# Mutating a minibinder against a DUF1830 protein

The target is a DUF1830 domain-containing protein from Cyanobacteriota.

Target sequence: MDLELSYKRYQLDIPRGIWQEFFAQLTDEHRGRLITVKQLDQELGDFNVLCQKPLFSITYDQPDHSNDLMVTVNRFLGTREAVYAHRIVSPQAVSIVTDEDGAIQSCTITDEDYAQTVISFQFQRLSPPGGF

Starting minibinder: PKEVVESFYKMFEEVSKKLSKEEAEKIKKLIDEVEGKNEKELLEILKRVPLFPRLVFKALIKYLIKQQ

The predicted pose of the binder on its target:
Amino acid sequence: MDLELSYKRYQLDIPRGIWQEFFAQLTDEHRGRLITVKQLDQELGDFNVLCQKPLFSITYDQPDHSNDLMVTVNRFLGTREAVYAHRIVSPQAVSIVTDEDGAIQSCTITDEDYAQTVISFQFQRLSPPGGF
Amino acid sequence: PKEVVESFYKMFEEVSKKLSKEEAEKIKKLIDEVEGKNEKELLEILKRVPLFPRLVFKALIKYLIKQQ
Repeated sequence: MDLELSYKRYQLDIPRGIWQEFFAQLTDEHRGRLITVKQLDQELGDFNVLCQKPLFSITYDQPDHSNDLMVTVNRFLGTREAVYAHRIVSPQAVSIVTDEDGAIQSCTITDEDYAQTVISFQFQRLSPPGGF
Repeated sequence: PKEVVESFYKMFEEVSKKLSKEEAEKIKKLIDEVEGKNEKELLEILKRVPLFPRLVFKALIKYLIKQQ
């Protein structure tokens, strides 16, 4: 009966050495899931960069390349039209929040200027929509 | 080799910093089994990791598999 009573949340720091693999897996498991991206800026306050858009990819380019993290979304589920990318330059830290079942709730990326990008994952049904 | 396994353990310690002592110790017993294991055996170890950190540990184990 954990489905109704899974209130505990875990914060997990993601080691830099696995960021590329971690985001590849996160992308594969959640492509098409609706996400909201917020920027938390000391001077400008909190604002939405992307609101309820289908995830296309999250990729990390290692330090010997661009050393950035790219969040890419589709305009609509199932289309490649107007794919937008939000770029996070020189990320310093990545953490996630999950529940007891491992369902990701959010991913927070902190850059070298301490600005934070928060990716929130919209609730997704666990049961397949049926084919019988 | 040893360098990959040492890097794996260092990263485990980073992930486990925010876990309770009990949770970290439970998972540590599982990761102590990773040395010398093939891909199939490592994926079986992953299945015994608690659900809440499993996404992270999947990436850690895939790192280990890639480096052999």

Every structure and outcome described here is a computational prediction, with nothing measured in the laboratory.

## 1. Positions 52 and 54

The first mutant changes F to P at position 52 and R to K at position 54. It ranks far lower than the reference, which is the best design so far and for now the starting sequence.

In the reference, binder F52 sits in a loop, packs against target Y10 and E100, and makes a backbone hydrogen bond with target T98. Binder R54, in helix 4, has no lasting contact with the target. The mutant cannot be placed on the target with confidence. Losing the aromatic ring is the likelier cause, since K keeps the charge of R, but this pair alone cannot separate the two.

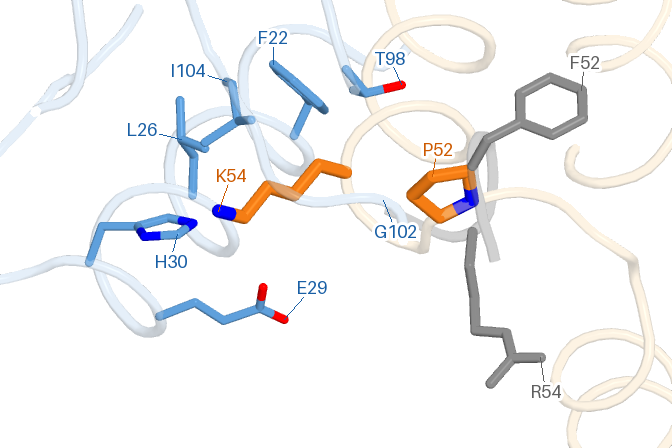
F to P at position 52 and R to K at position 54, laid onto the reference pose near target F22, L26, E29 and T98, with old side chains gray, new ones orange and target residues blue. The close-ups each come from a single predicted structure, whose polar contacts are dashed; a bond that most other predictions lack is treated as absent in the text.

## 2. Positions 58 and 63

Changing K to L at position 58 and Y to L at position 63 gives a mutant that ranks far lower.

Both sites are in binder helix 4, where K58 lies against target Q25 and Y63 against target I18. With the leucines, no reliable pose emerges. Leucine has neither the charged tip of lysine, which suits a polar neighbor, nor the broad ring of tyrosine, which can cover a hydrophobic one. Either loss could matter.

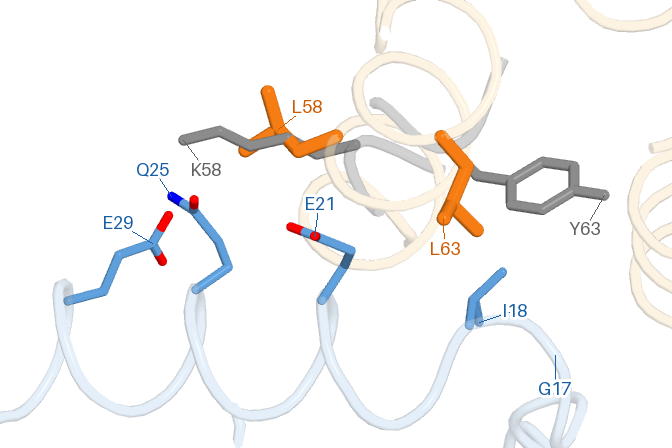
K to L at position 58 and Y to L at position 63, with target I18, E21 and Q25.

## 3. Position 52

On its own, F to P at position 52 also ranks far lower.

Again the binder has no dependable placement, so this mutation is enough to cause a drop like that of mutant 1. Proline probably cannot replace the ring that rests on target Y10 and E100. It also restricts the backbone, which may disturb the loop's hydrogen bond with target T98.

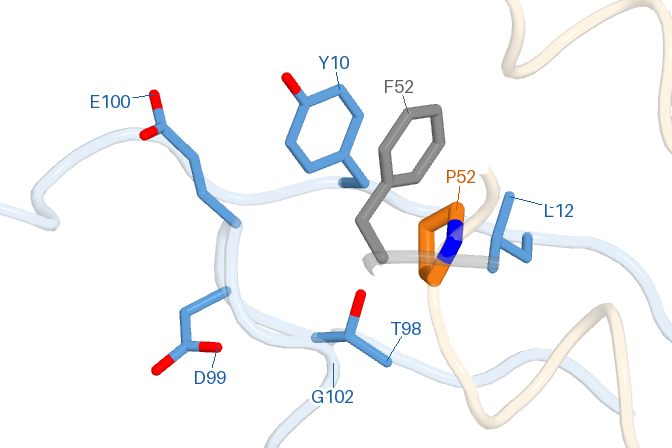
F to P at position 52, laid onto the reference pose beside target Y10, L12, T98 and E100.

## 4. Position 8

With F to M at position 8, the design ranks lower than the reference.

Binder F8, in helix 1, has no steady target contact, whereas M8 reaches target P15. Binder V4 gains target G17, binder S7 gains target P15, and binder M11 gains target L12. However, M11 leaves target P15 and I18, and binder E14 also leaves P15. The rigid ring may support helix 1 better than a flexible methionine does. A new contact does not by itself improve a design.

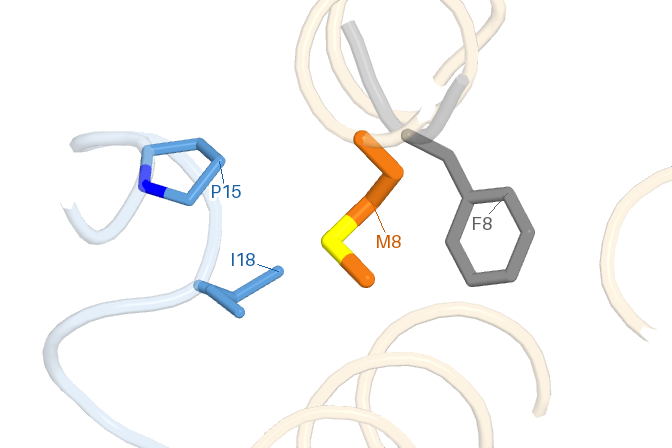
F to M at position 8, with the old binder laid onto the new pose near target P15 and I18.

## 5. Position 59

The mutation A to R at position 59 ranks far lower.

Binder A59, in helix 4, nestles against target I18, E21 and F22. Arginine might seem a good partner for the acidic E21, yet the mutant yields no trustworthy pose. The likely reason is space: a methyl group lets the binder helix lie close to the target, while a long side chain would push it away.

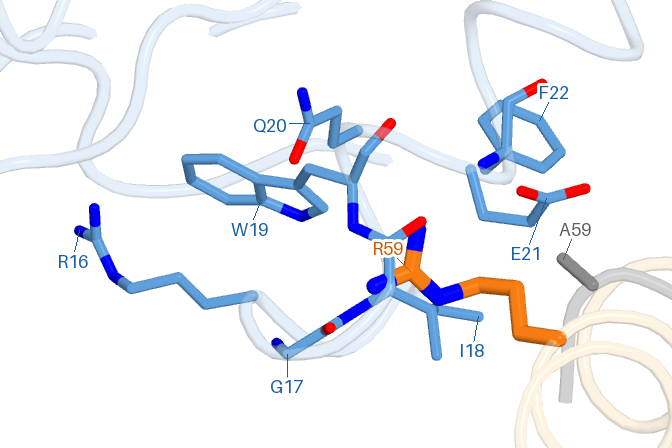
A to R at position 59, laid onto the reference pose among target I18, E21 and F22.

## 6. Positions 11 and 52

Next come M to K at position 11 and F to S at position 52, which together rank far lower.

In the reference, binder M11 in helix 1 covers target P15, G17 and I18, a nonpolar stretch of loop. Lysine would bring a charge to that patch, and serine would remove the ring that meets target Y10. The predicted placement becomes uncertain, and the share due to each mutation is unknown.

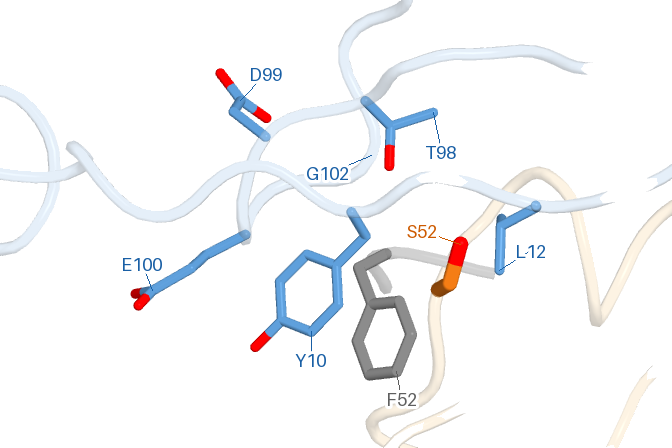
F to S at position 52, laid onto the reference pose near target Y10, L12, T98 and E100.

## 7. Positions 51 and 52

A mutant carrying L to Q at position 51 and F to N at position 52 ranks far lower as well.

These neighbors in the binder loop normally pack on the target, L51 against D101 and F52 against Y10 and E100. Amides could in principle hydrogen bond to those acidic residues, but no convincing complex forms. This suggests that the loop relies on hydrophobic packing, although neither mutation is tested alone.

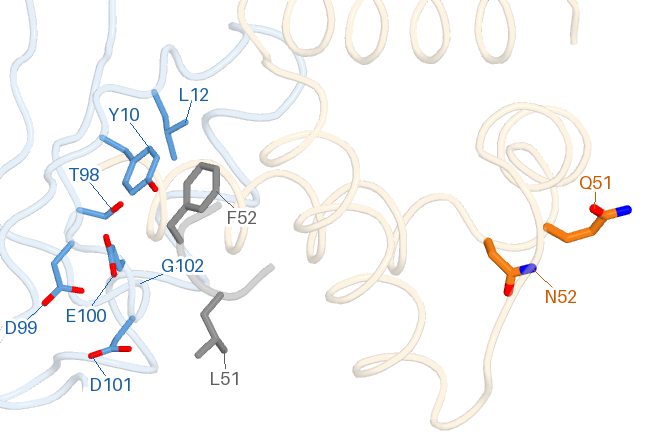
L to Q at position 51 and F to N at position 52, laid onto the reference pose by target Y10, T98, E100 and D101.

## 8. Positions 52 and 56

Combining F to R at position 52 with V to M at position 56 puts the design far lower in the ranking.

Binder V56, in helix 4, packs against target I14 in the reference. The mutant has no reliable pose from which to read new contacts. Arginine is large but charged, so it may be a poor substitute for the ring on target Y10, and methionine may be too long for the space valine fills.

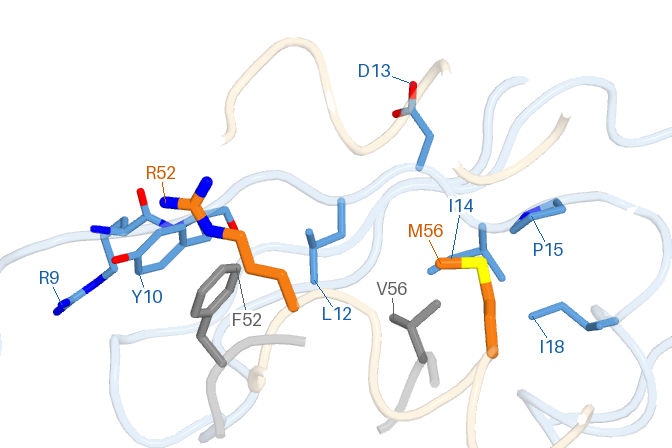
F to R at position 52 and V to M at position 56, laid onto the reference pose near target Y10, L12, I14 and I18.

## 9. Position 59

Replacing alanine, A to M at position 59, ranks lower.

Binder M59 keeps target F22, gives up I18 and E21, and reaches Q25 through packing and a backbone hydrogen bond. The whole binder shifts. In helix 1, binder M11 trades target I18 for I14, binder S7 and F8 gain target G17 and I18 respectively, and binder E14 and V15 leave target P15. Methionine is tolerated better than arginine, but both results suggest there is little spare room here.

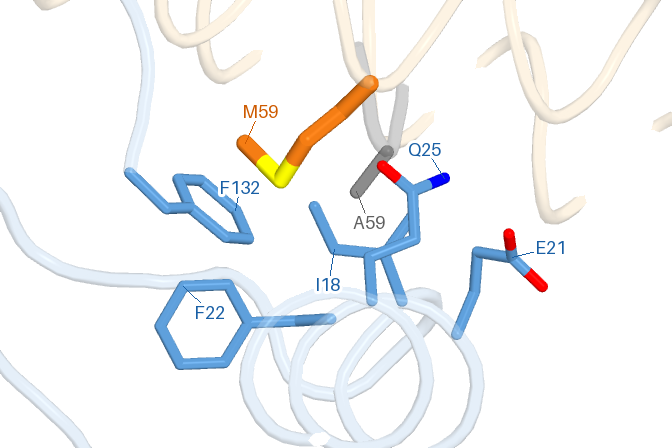
A to M at position 59, with target I18, E21, F22 and Q25.

## 10. Position 56

The single mutation V to D at position 56 ranks far lower.

The packing of binder V56 on target I14 gives way to a complex with no settled arrangement. Aspartate is close to valine in size, so chemistry is the probable cause. Burying a carboxylate against a hydrophobic surface strips away its water and offers no partner in return.

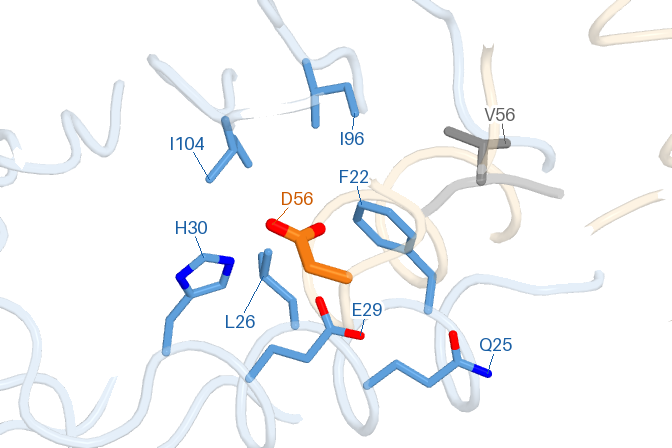
V to D at position 56, laid onto the reference pose near target F22, L26, E29 and I96.

## 11. Positions 52 and 59

Pairing F to L at position 52 with A to R at position 59 again ranks far lower.

This time a pose is predicted, but it is displaced. Binder L52 only grazes target L12, D13, I14 and P15, away from the old site at Y10 and E100. Binder R59 forms a salt bridge with target E21 but no longer packs on I18 and F22, and binder M11, E14 and V15 all leave target P15. The salt bridge apparently cannot repay the lost packing. Because the arginine alone causes a large drop, little can be concluded about the leucine.

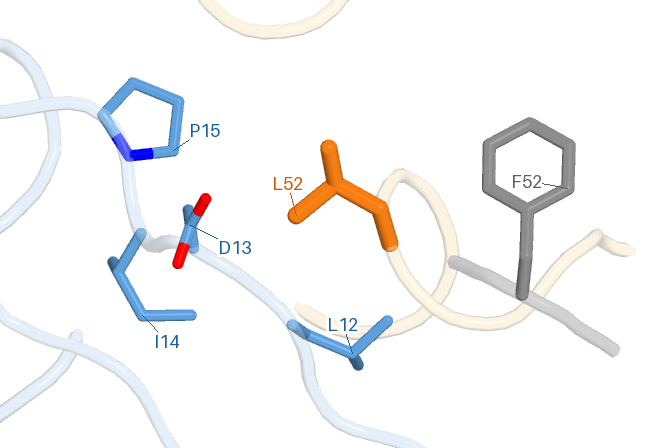
F to L at position 52, with the old binder laid onto the new pose beside target L12, D13, I14 and P15.

## 12. Positions 18 and 62

With K to Q at position 18 and K to E at position 62, the mutant ranks higher and becomes the reference.

Binder K18, in helix 1, packs on target Q11 and D13 and forms a salt bridge with D13. Its replacement Q18 instead makes a backbone hydrogen bond with target K8 and packs on target Y10. Binder F8 gains target P15 and I18, binder M11 moves from target I18 to L12, and binder E14 and V15 leave target P15. A neutral glutamine may let helix 1 settle along the target strand, close to the positive K8 and R9.

In helix 4, binder E62 packs on target E21 as the lysine did, despite their like charges, so its contacts offer no explanation for the gain. Neither mutation can be credited alone, and both are carried forward.

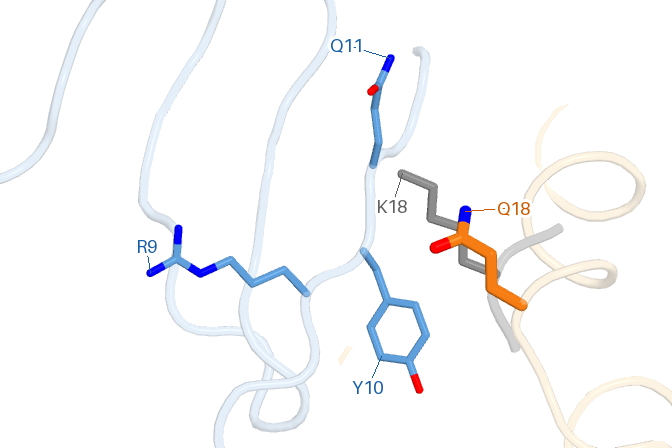
K to Q at position 18, with the old binder laid onto the new pose near target R9, Y10 and Q11.

## 13. Position 1

The mutation P to S at position 1 ranks higher than the new reference and is kept, joining Q18 and E62.

Neither residue makes steady contact with the target from the binder's N terminus. Elsewhere, binder V15 moves from target L12 to Y10, binder F52 trades target E100 for L12, binder V56 gains target F22, and binder F8 leaves target P15. Serine might alter how helix 1 begins, but the contacts give no direct reason for the improvement.

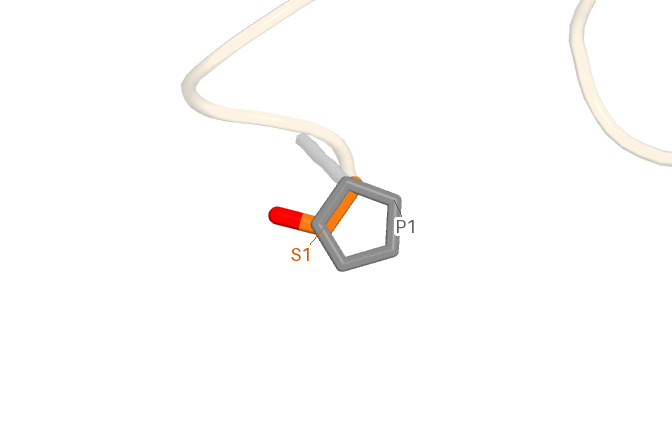
P to S at position 1, with no target residue close enough to be drawn.

## 14. Position 11

Against this reference, M to N at position 11 ranks far lower.

Binder M11 now lies along target L12, D13 and I14. N11 sits by target P15, G17 and I18 instead, and the pose shifts. Binder E14 and V15 return to target P15, while binder V4, S7 and F8 lose their contacts with the target loop. A short, polar asparagine probably cannot anchor helix 1 as the long, hydrophobic methionine does.

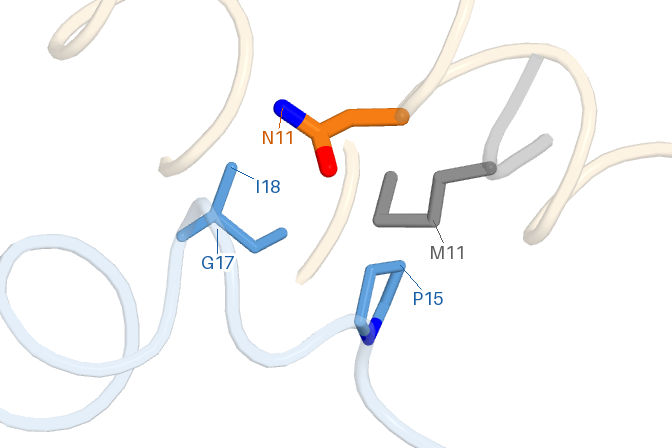
M to N at position 11, with the old binder laid onto the new pose near target P15, G17 and I18.

## 15. Position 60

Shortening the side chain, L to A at position 60, ranks far lower.

Binder L60, in helix 4, only brushes target I18, yet with alanine the binder cannot be placed reliably. So light a contact hardly explains the result. The leucine may instead support the binder's own core and hold the contacting helices in position.

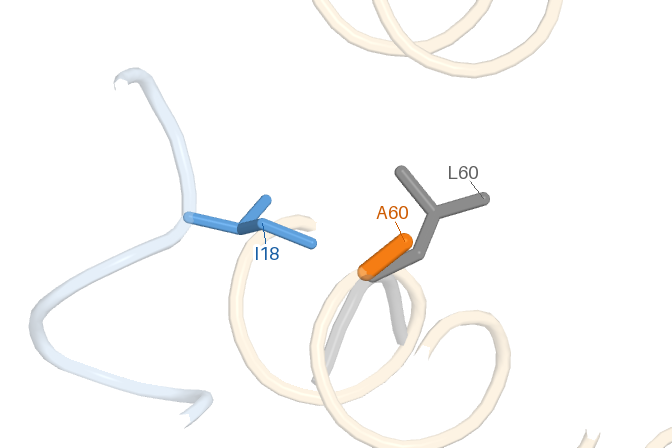
L to A at position 60, beside target I18.

## 16. Positions 52 and 63

Together, F to L at position 52 and Y to M at position 63 rank far lower.

Binder F52 packs on target Y10 and L12 in the reference, while L52 keeps only Y10. Binder M63 touches target I18 and E21, just as the tyrosine does. Helix 1 also rearranges, with binder V4, S7 and F8 leaving the target loop and binder M11 gaining target G17 and I18. Aromatic rings may fill these sites more fully than aliphatic chains, though the two effects cannot be separated.

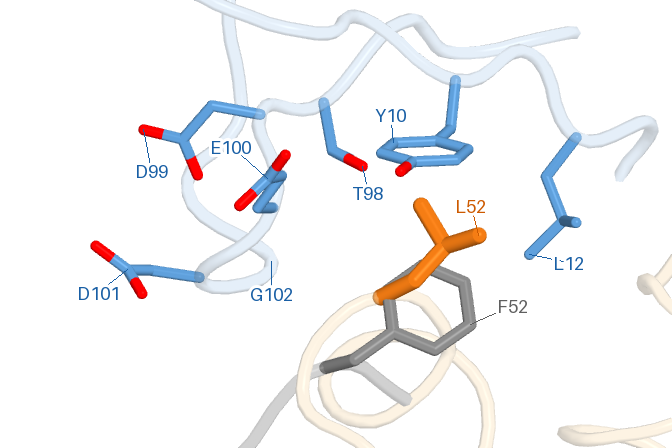
F to L at position 52, with target Y10, L12, T98 and E100.

## 17. Positions 18 and 56

The mutant with Q to V at position 18 and V to M at position 56 ranks far lower.

In the reference, binder Q18 meets target K8 and Y10, and binder V56 packs on target F22. The mutant has no dependable pose. Valine at position 18 lacks glutamine's reach and polar tip and is less suited to a helix, while methionine may crowd position 56. Both mutants containing M56 fare poorly, but each has another mutation, so its role remains uncertain.

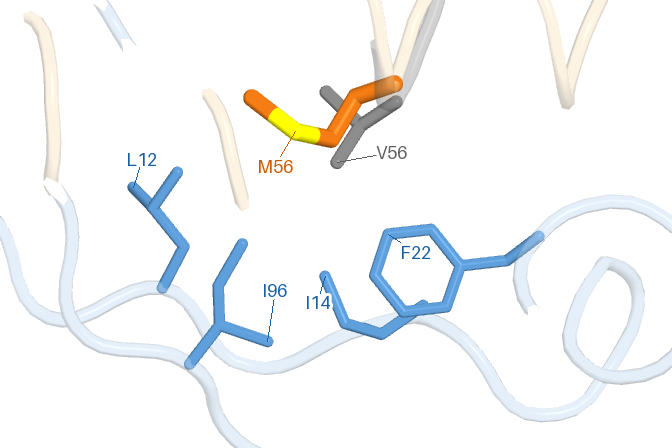
V to M at position 56, with target L12, I14, F22 and I96.

## The resulting design

Mutant 13 is the best overall. It carries P to S at position 1, K to Q at position 18 and K to E at position 62. It ranks higher than the starting design, and its interface is predicted with confidence.

Final sequence: SKEVVESFYKMFEEVSKQLSKEEAEKIKKLIDEVEGKNEKELLEILKRVPLFPRLVFKALIEYLIKQQ

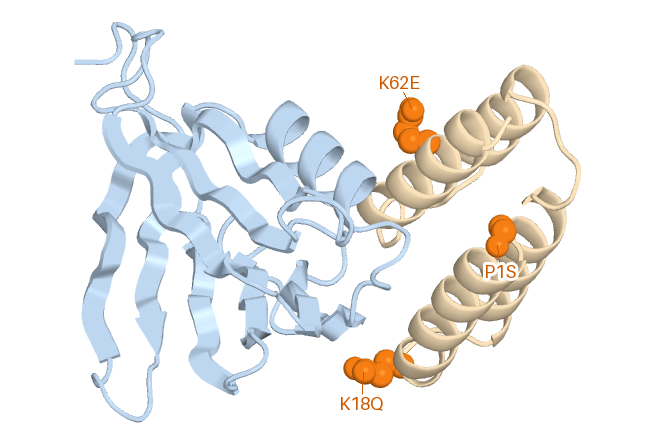
The whole final complex, with the target pale blue, the binder pale orange and the side chains that differ from the start as orange spheres.

## What this target wants from a binder

The predictions favor a largely hydrophobic face built from binder helix 1, helix 4 and the loop at position 52. In helix 1, they favor a long nonpolar M11 along target L12 to I14, and an aromatic F8 by target I18. Binder V15, Q18 and L19 gather around target Y10, with Q18 also hydrogen bonding to target K8. In the loop, they favor F52 against target Y10 and L12: every mutant that replaces it ranks far lower, though only proline is tested alone.

In helix 4, the predictions favor a compact hydrophobic V56 and a small A59 against target F22, with a bulky L60 nearby. Binder L55, never mutated, packs on target F22, Q25 and L26. At the polar edge, binder K58 meets target Q25, binder Y63 covers target I18 and E21, and binder K66 forms a salt bridge with E21. The support for K58 and Y63, like that for Q18 and E62, comes only from paired mutations. Serine is preferred to proline at position 1 for reasons that remain unclear.

The changes to avoid, by these predictions, are losing the ring at position 52 or 8, placing a short polar residue at 11 or an acidic one at 56, enlarging 59 and shrinking 60. Keeping the hydrophobic fit appears to matter more than adding a salt bridge.